# Antibody mutations against a DUF2250 protein

The target was a DUF2250 domain-containing protein from Nanoarchaeota.

Target sequence: MKDEEIKLLAKLLSTDPDYLKIMEHLKIANVDYIKNINKYTKIDIDKIQKIILELLDLKIVEEVHLKTVKRTTARLKKQFQVRMHHTYYRLTNLGKLVYRYLRDSK

Starting antibody Fv, numbered sequentially along each chain: VH: QITLKESGPTLVKPTQTLTLTCTVSGFSLTSSGVNWIRQPPGKALEWLGVIDSDGETVYNAAFMSRLTITKDNSKNQVVLTMNNMDPVDTATYYCARILSDSEFLFFDYWGQGTLVTVSS VL: DIQMTQSPSSLSASVGDRVTITCKASQDIAQILAWYQQKPGKAPKLLIYDARTRHTGVPDRFSGSGYGTDFTFTISSLQPEDIATYFCQQALDYPATFGQGTKLEIK

Predicted complex (target, then binder):
């Protein structure tokens, strides 16, 4: 993971604040699915789907197999069991590095 | 002025449950996560898990089935519970703070540690 | 898990010497690496984070460098109080993992 590549990705994603909003939500929630991201960010589901596909392609976000992740709901309320029929996403290590540059450039 | 201090039993018998309390001062548990890390005698440090400022936990997969980390923000306490102790779990146990606002696991302040011996 | 390998395991040097310790990660961790000092019977003390940033109150003689997998820790002029074990730690990914340590002694 080269520092110049991380900075370039952060610059690319800074053009629309919704990238940071979604990435910040995923950082806070650790793992989440699109409908729940919509609930907390208030970004249209269609736009979230587009952004998630872009972030997957950039390897900033990854799909999560829930057997390996322990999710708490303390901050976002303990609202339900993990829903097995939903696809869950989280920030990759590259995603965390890009998020830090995005957050800090503000 | 930032301090962490571990307290709890120093001798535990095999199969018993270990409960350790980390009492913090000089910072709020709502602003920094607290980790548990142990050091077996003469060996490298092993990270056990974290409870973050929001109360979310992540555990080392090697210990996940027998670890629980909880906290009480108003009491400035973080509690480690580790079930089914074995002599190989003999180690000095530390609590350590995550550097403020870090997305990463930098441990800027550590407790003095407490030696837990697991023996018949 | 990301494995951290330190070199050397022990080191003997004189007061005033430049001391260098290296750390290698089994995979790319960018700059997300810390260096700690641990004196016998004491807790570790954070010296360097983000590979090169000194923690508050750490003397200027302590420095770090590196990016990716290969990292270096340097004491520019060894002092008597620097007798300790030094170890690196990757802070990027769960679980946090530590080098085995380098025991530093004064001749």
């Amino acid at each position: 993971m080269k520092d110049e590549e991380i900075k370039l990705l952060a610059k690319l994603l800074s053009t629309d604040p919704d990238y940071l909003k979604i990435m910040e939500h995923l950082k806070i929630a650790n793992v989440d699915y699109i409908k729940n991201i919509n609930k907390y960010t208030k970004i249209d589901i269609d736009k979230i789907q587009k952004i998630i596909l872009e972030l997957l392609d950039l390897k900033i976000v990854e799909e999560v197999h829930l057997k390996t992740v322990k999710r708490t709901t303390a901050r976002l309320k303990k609202q339900f069991q993990v829903r097995m029929h939903h696809t869950y996403y989280r920030l990759t290590n590259l995603g965390k590095l890009v998020y830090r540059y995005l957050r800090d450039s503000k | 002025q930032i301090t962490l201090k571990e307290s709890g039993p120093t001798l535990v018998k095999p199969t018993q449950t270990l409960t350790l309390t980390c009492t913090v001062s000089g910072f709020s548990l709502t602003s920094s996560g607290v980790n548990w890390i142990r050091q077996p005698p003469g060996k490298a440090l092993e990270w056990l898990g974290v409870i973050d400022s929001d109360g979310e936990t992540v555990y080392n997969a090697a210990f996940m089935s027998r670890l629980t980390i909880t906290k009480d923000n108003s009491k400035n306490q973080v509690v480690l519970t580790m079930n089914n102790m074995d002599p190989v779990d003999t180690a000095t146990y530390y609590c350590a703070r995550i550097l403020s606002d870090s997305e990463f696991l930098f441990f800027d302040y550590w407790g003095q540690g407490t030696l837990v011996t697991v023996s018949s | 898990d990301i494995q951290m390998t330190q070199s050397p395991s022990s080191l003997s040097a004189s007061v005033g010497d430049r001391v260098t310790i290296t750390c290698k990660a089994s995979q790319d961790i960018a700059q997300i690496l810390a260096w700690y000092q641990q004196k016998p019977g004491k807790a570790p003390k954070l010296l360097i984070y983000d590979a090169r940033t000194r923690h508050t109150g750490v003397p200027d003689r302590f420095s770090g460098s590196g990016y990716g997998t290969d990292f270096t820790f340097t004491i520019s002029s060894l002092q008597p109080e620097d007798i300790a074990t030094y170890f690196c730690q990757q802070a990027l990914d769960y679980p946090a993992t530590f080098g085995q340590g380098t025991k530093l002694e004064i001749k």

All structures and changes in binding described here were predicted by computation, and none was measured.

## Round 1: heavy-chain F104V, light-chain L92G

Heavy-chain F104V with light-chain L92G was predicted to be damaging. The CDR-H3 phenylalanine had rested against target K96, L97 and R100, and the CDR-L3 leucine against target N93 and L97. Shrinking both probably removed hydrophobic packing, although the variant could not be placed reliably on the target. The starting design remained the incumbent, the best so far.

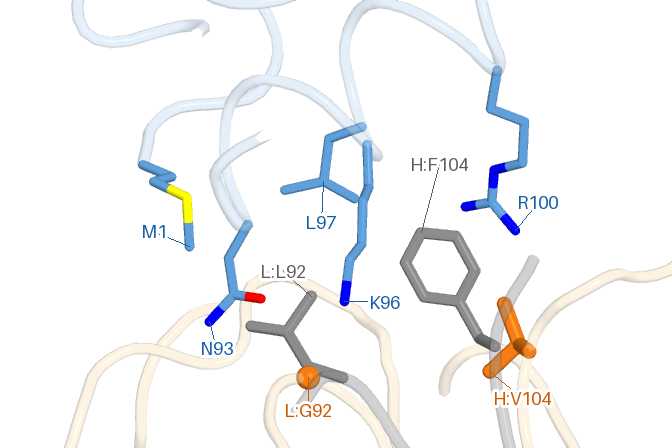
Heavy-chain F104V and light-chain L92G are overlaid on the incumbent's pose, with old side chains gray, new ones orange, and target residues, including N93, K96, L97 and R100, blue. Dashes in these pictures mark polar contacts in a single prediction; the discussion ignores those that don't recur across predictions.

## Round 2: heavy-chain D101Q, light-chain I32Y

Predicted affinity fell with heavy-chain D101Q and light-chain I32Y. The CDR-H3 aspartate had only grazed target R103, while the CDR-L1 isoleucine lay against target L97. Tyrosine may have been too bulky there, but no dependable pose confirmed this.

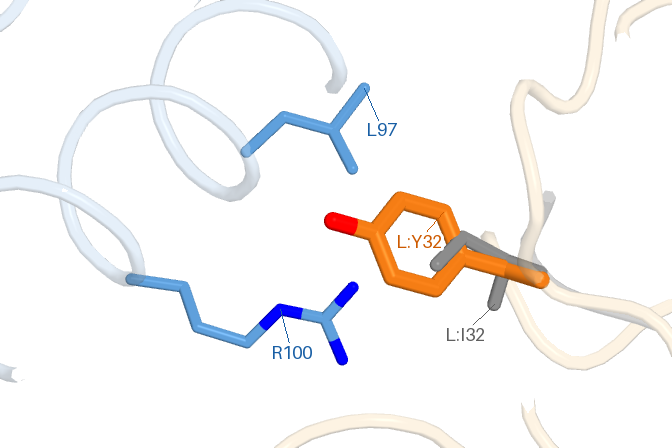
Light-chain I32Y is overlaid near target L97 and R100.

## Round 3: light-chain D28R and L92D

Light-chain D28R plus L92D was computed to be unfavorable. D28, in CDR-L1, had touched target M1 and hydrogen-bonded to its backbone. Reversing that charge or putting a carboxylate beside hydrophobic target L97 could each have contributed.

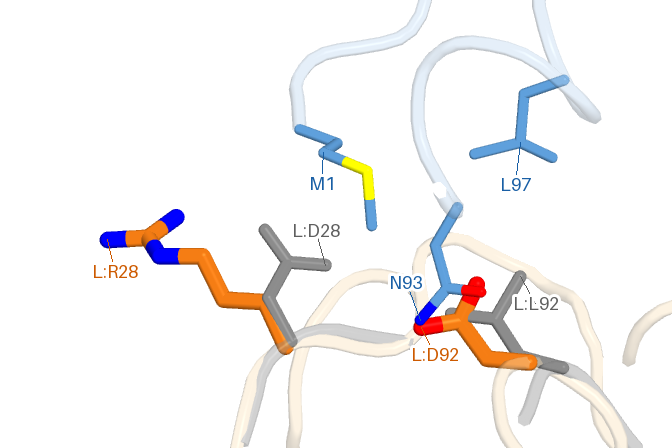
Light-chain D28R and L92D are superimposed beside target M1, N93 and L97.

## Round 4: heavy-chain Y59W, light-chain I32N

Combining heavy-chain Y59W with light-chain I32N lowered predicted affinity. The CDR-H2 tyrosine had made only marginal contact with target K70. Polar asparagine plausibly suited target L97 less than isoleucine had, though its effect was not isolated.

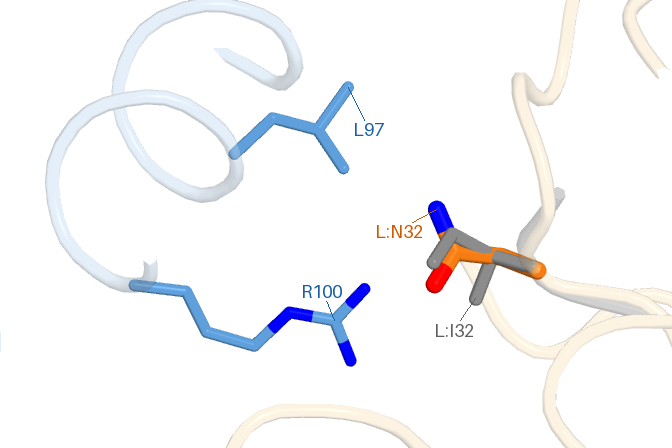
An overlay shows light-chain I32N with target L97 and R100.

## Round 5: heavy-chain F104I, light-chain D28W

The pairing of heavy-chain F104I and light-chain D28W was predicted to be damaging. Isoleucine kept the hydrophobic character but lacked the broad ring that had spanned target K96, L97 and R100. Tryptophan may also have disrupted the hydrogen bond to target M1.

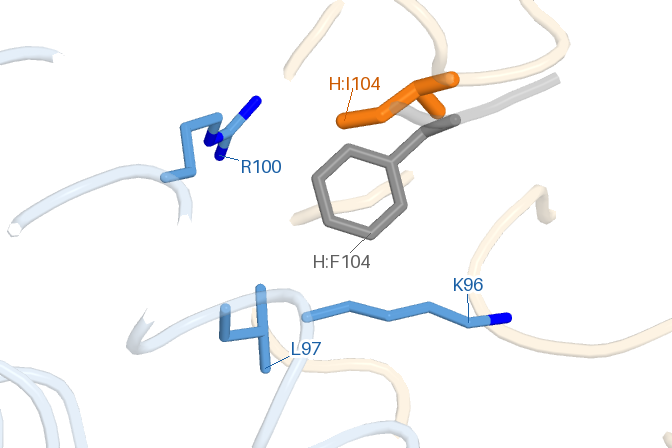
Heavy-chain F104I is overlaid beside target K96, L97 and R100.

## Round 6: heavy-chain D52W

Heavy-chain D52W was computed to be unfavorable. This CDR-H2 aspartate had no persistent target contact and the variant's pose was uncertain, so contacts did not explain the result.

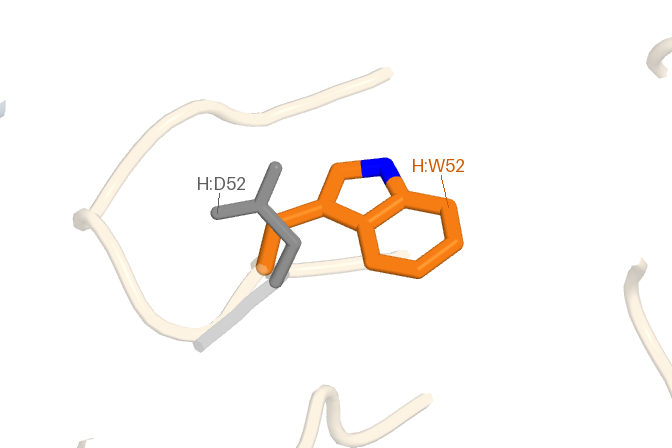
Heavy-chain D52W is laid onto the incumbent's pose, with no target residue close enough to draw.

## Round 7: heavy-chain Y59I, light-chain D50E

With heavy-chain Y59I and light-chain D50E, predicted affinity fell. The tyrosine had scarcely reached target K70, whereas the CDR-L2 aspartate formed a salt bridge with target R100. Glutamate preserved the charge, but its extra methylene may have spoiled the geometry.

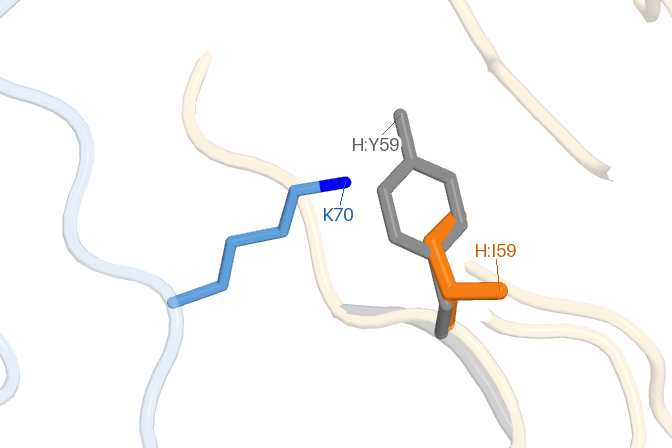
Heavy-chain Y59I is superimposed near target K70.

## Round 8: heavy-chain D54Q, light-chain A30V

Heavy-chain D54Q alongside light-chain A30V was predicted to be damaging. Neutral glutamine could not keep the CDR-H2 aspartate's salt bridge with target R75. In CDR-L1, branched valine might have crowded the spot where alanine met target L97.

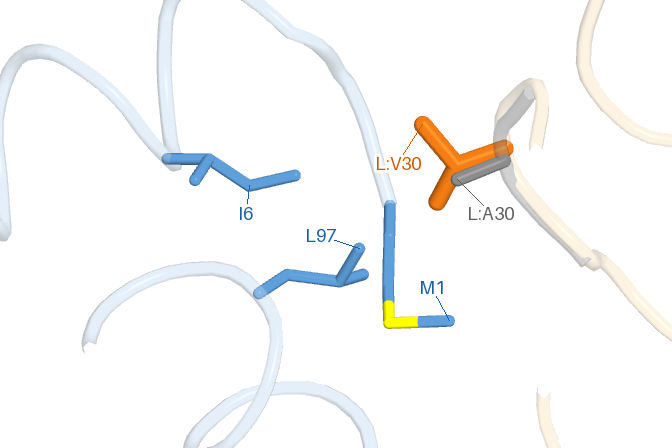
An overlay shows light-chain A30V among target M1, I6 and L97.

## Round 9: light-chain Q31Y and I32Y

Together, light-chain Q31Y and I32Y were computed to be unfavorable. The glutamine had brushed target R100, and the isoleucine had packed against target L97. This second loss involving I32Y suggested limited room for a ring, though both cases included another mutation.

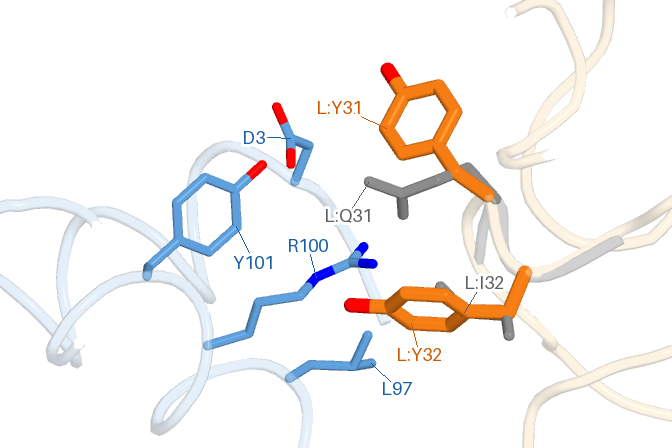
Light-chain Q31Y and I32Y are overlaid near target D3, L97, R100 and Y101.

## Round 10: heavy-chain D101E, light-chain D28L

Heavy-chain D101E and light-chain D28L reduced predicted affinity. The first retained a negative charge near target R103. The second removed a polar side chain beside target M1, perhaps costing the hydrogen bond there.

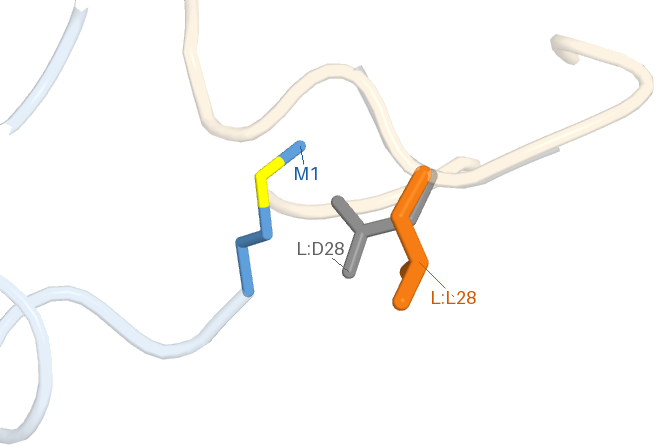
Light-chain D28L is superimposed beside target M1.

## Round 11: heavy-chain F104N

Heavy-chain F104N was predicted to be damaging. As a lone mutation, it tied the loss to this position. Small, polar asparagine probably could not replace the ring's packing against target L97 and the aliphatic stems of target K96 and R100.

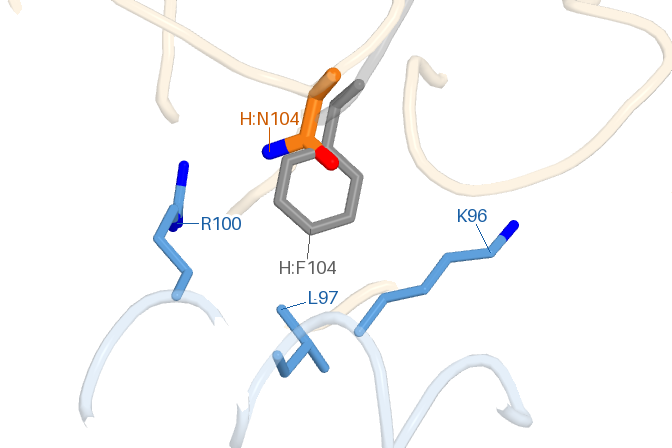
Heavy-chain F104N is overlaid against target K96, L97 and R100.

## Round 12: heavy-chain F104I, light-chain D28Y

When heavy-chain F104I was paired with light-chain D28Y, predicted affinity fell. As in round 5, both the packing around target L97 and the hydrogen bond to target M1 were at stake, and their contributions could not be separated.

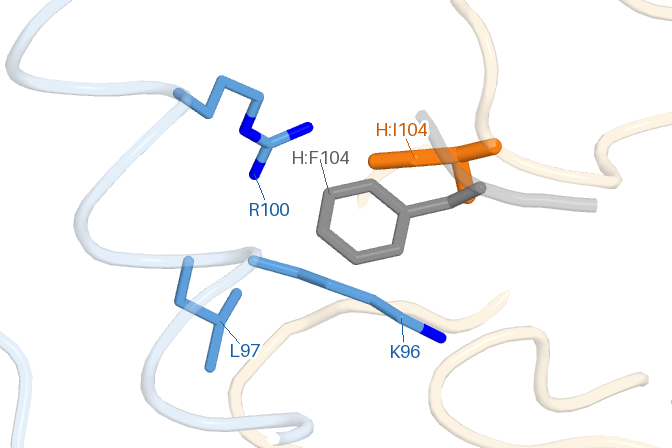
An overlay shows heavy-chain F104I with target K96, L97 and R100.

## Round 13: heavy-chain E56L and F104Y

Heavy-chain E56L with F104Y was computed to be unfavorable. The CDR-H2 glutamate had made no lasting target contact. Tyrosine kept the ring, but its hydroxyl may have fitted poorly near target L97. Like every variant so far, this one lacked a reliable pose, and the starting design stayed the incumbent.

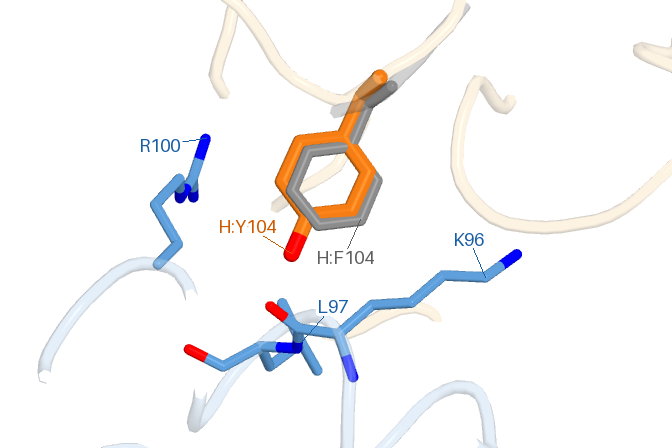
Heavy-chain F104Y is superimposed near target K96, L97 and R100.

## Round 14: heavy-chain D52W and E56Y

Heavy-chain D52W with E56Y was predicted to be strongly advantageous, and this variant became the incumbent. Neither acidic residue had engaged the target consistently. Now the pose shifted, with tryptophan lying against target N30 and tyrosine against target N30, V31 and F80.

The rings apparently gave CDR-H2 a new packing surface. Because D52W alone had been unfavorable, the gain depended on E56Y, but whether tyrosine would have sufficed without tryptophan was not tested.

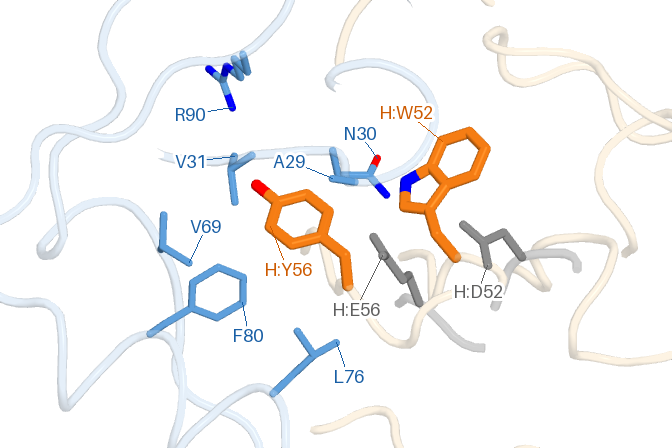
Heavy-chain D52W and E56Y are shown with nearby target residues, including N30, V31 and F80.

## Round 15: light-chain D93R

Light-chain D93R made predicted affinity fall sharply. The CDR-L3 aspartate had touched target N93 and hydrogen-bonded to it. Arginine, longer and positively charged, probably could not stand in for that compact hydrogen-bond acceptor. No trustworthy pose emerged, and the incumbent was kept.

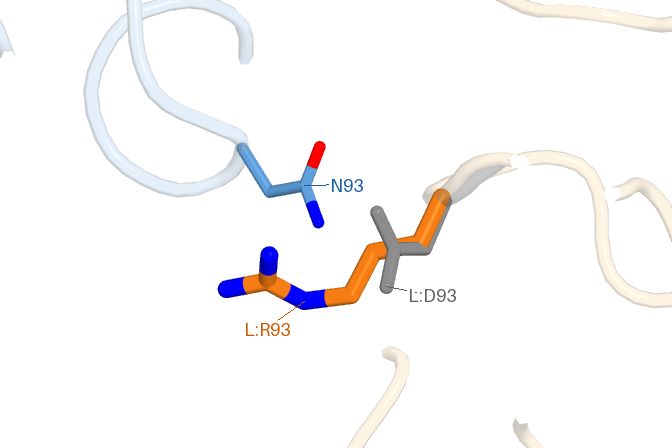
Light-chain D93R is overlaid beside target N93.

## Round 16: heavy-chain D54S and Y59Q

With heavy-chain D54S and Y59Q, predicted affinity rose, and both were carried forward. In the incumbent's shifted pose, the aspartate had hydrogen-bonded to target N30 instead of pairing with target R75, so its charge may have become dispensable. Serine kept the N30 bond, nestled against target A29 and hydrogen-bonded to that residue's backbone. Glutamine gave up the tyrosine's contact with target K70.

Elsewhere, heavy-chain Y56 gained a hydrogen bond to target R90, and heavy-chain E103 gained a backbone hydrogen bond to target K96 and packing against target Y99. Light-chain D28 lost its packing against target M1. Neither mutation could be credited alone.

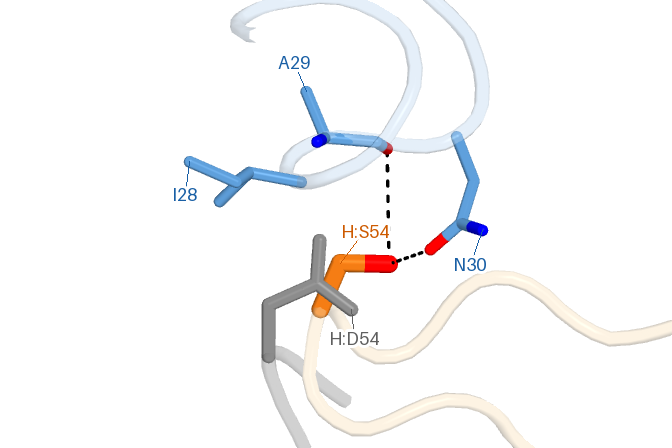
Heavy-chain D54S is shown with target I28, A29 and N30.

## Round 17: heavy-chain V58D

Heavy-chain V58D was computed to be favorable and joined the incumbent. The CDR-H2 valine had no stable target contact, whereas aspartate formed a salt bridge with target R90, the likeliest source of the gain.

Light-chain Y94 also gained a hydrogen bond to target K96, and light-chain D28 recovered its packing against target M1. These additions apparently outweighed two lost hydrogen bonds, from heavy-chain S54 to the target A29 backbone and from heavy-chain Y56 to target R90.

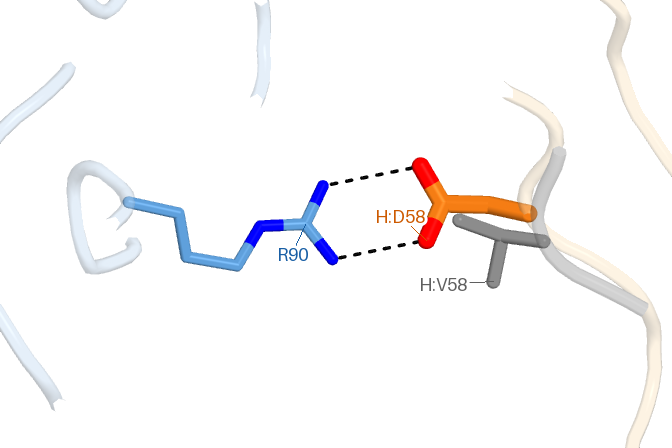
Heavy-chain V58D is shown with target R90.

## The final design

The best design carried heavy-chain D52W, D54S, E56Y, V58D and Y59Q, all in CDR-H2, and its predicted affinity was far above that of the start.

Final sequence: VH: QITLKESGPTLVKPTQTLTLTCTVSGFSLTSSGVNWIRQPPGKALEWLGVIWSSGYTDQNAAFMSRLTITKDNSKNQVVLTMNNMDPVDTATYYCARILSDSEFLFFDYWGQGTLVTVSS VL: DIQMTQSPSSLSASVGDRVTITCKASQDIAQILAWYQQKPGKAPKLLIYDARTRHTGVPDRFSGSGYGTDFTFTISSLQPEDIATYFCQQALDYPATFGQGTKLEIK

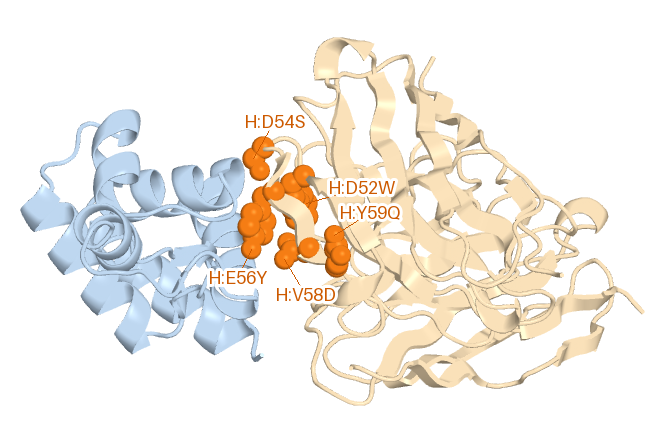
The final complex is shown with the target pale blue, the antibody pale orange and the mutated side chains as orange spheres.

## What this target wants from a binder

The predictions favored hydrophobic packing around the helical target residue L97, supplied by heavy-chain F104 and light-chain A30, I32 and L92. Around it lay polar contacts: salt bridges from light-chain D50 to target R100 and from heavy-chain E103 to target R103, and hydrogen bonds from light-chain D93 to target N93 and from light-chain D28 and Y67 to the target M1 backbone.

At target A29 to V31, they favored aromatic heavy-chain W52 and Y56 together, plus small, polar S54, tested only alongside Q59. An acidic side chain at heavy-chain 58 complemented target R90.

They disfavored arginine at light-chain 93 and every variant that replaced heavy-chain F104. Variants altering light-chain 28, 30, 32, 50 or 92 also lost predicted affinity, even with conservative substitutions, although that evidence came entirely from paired mutations.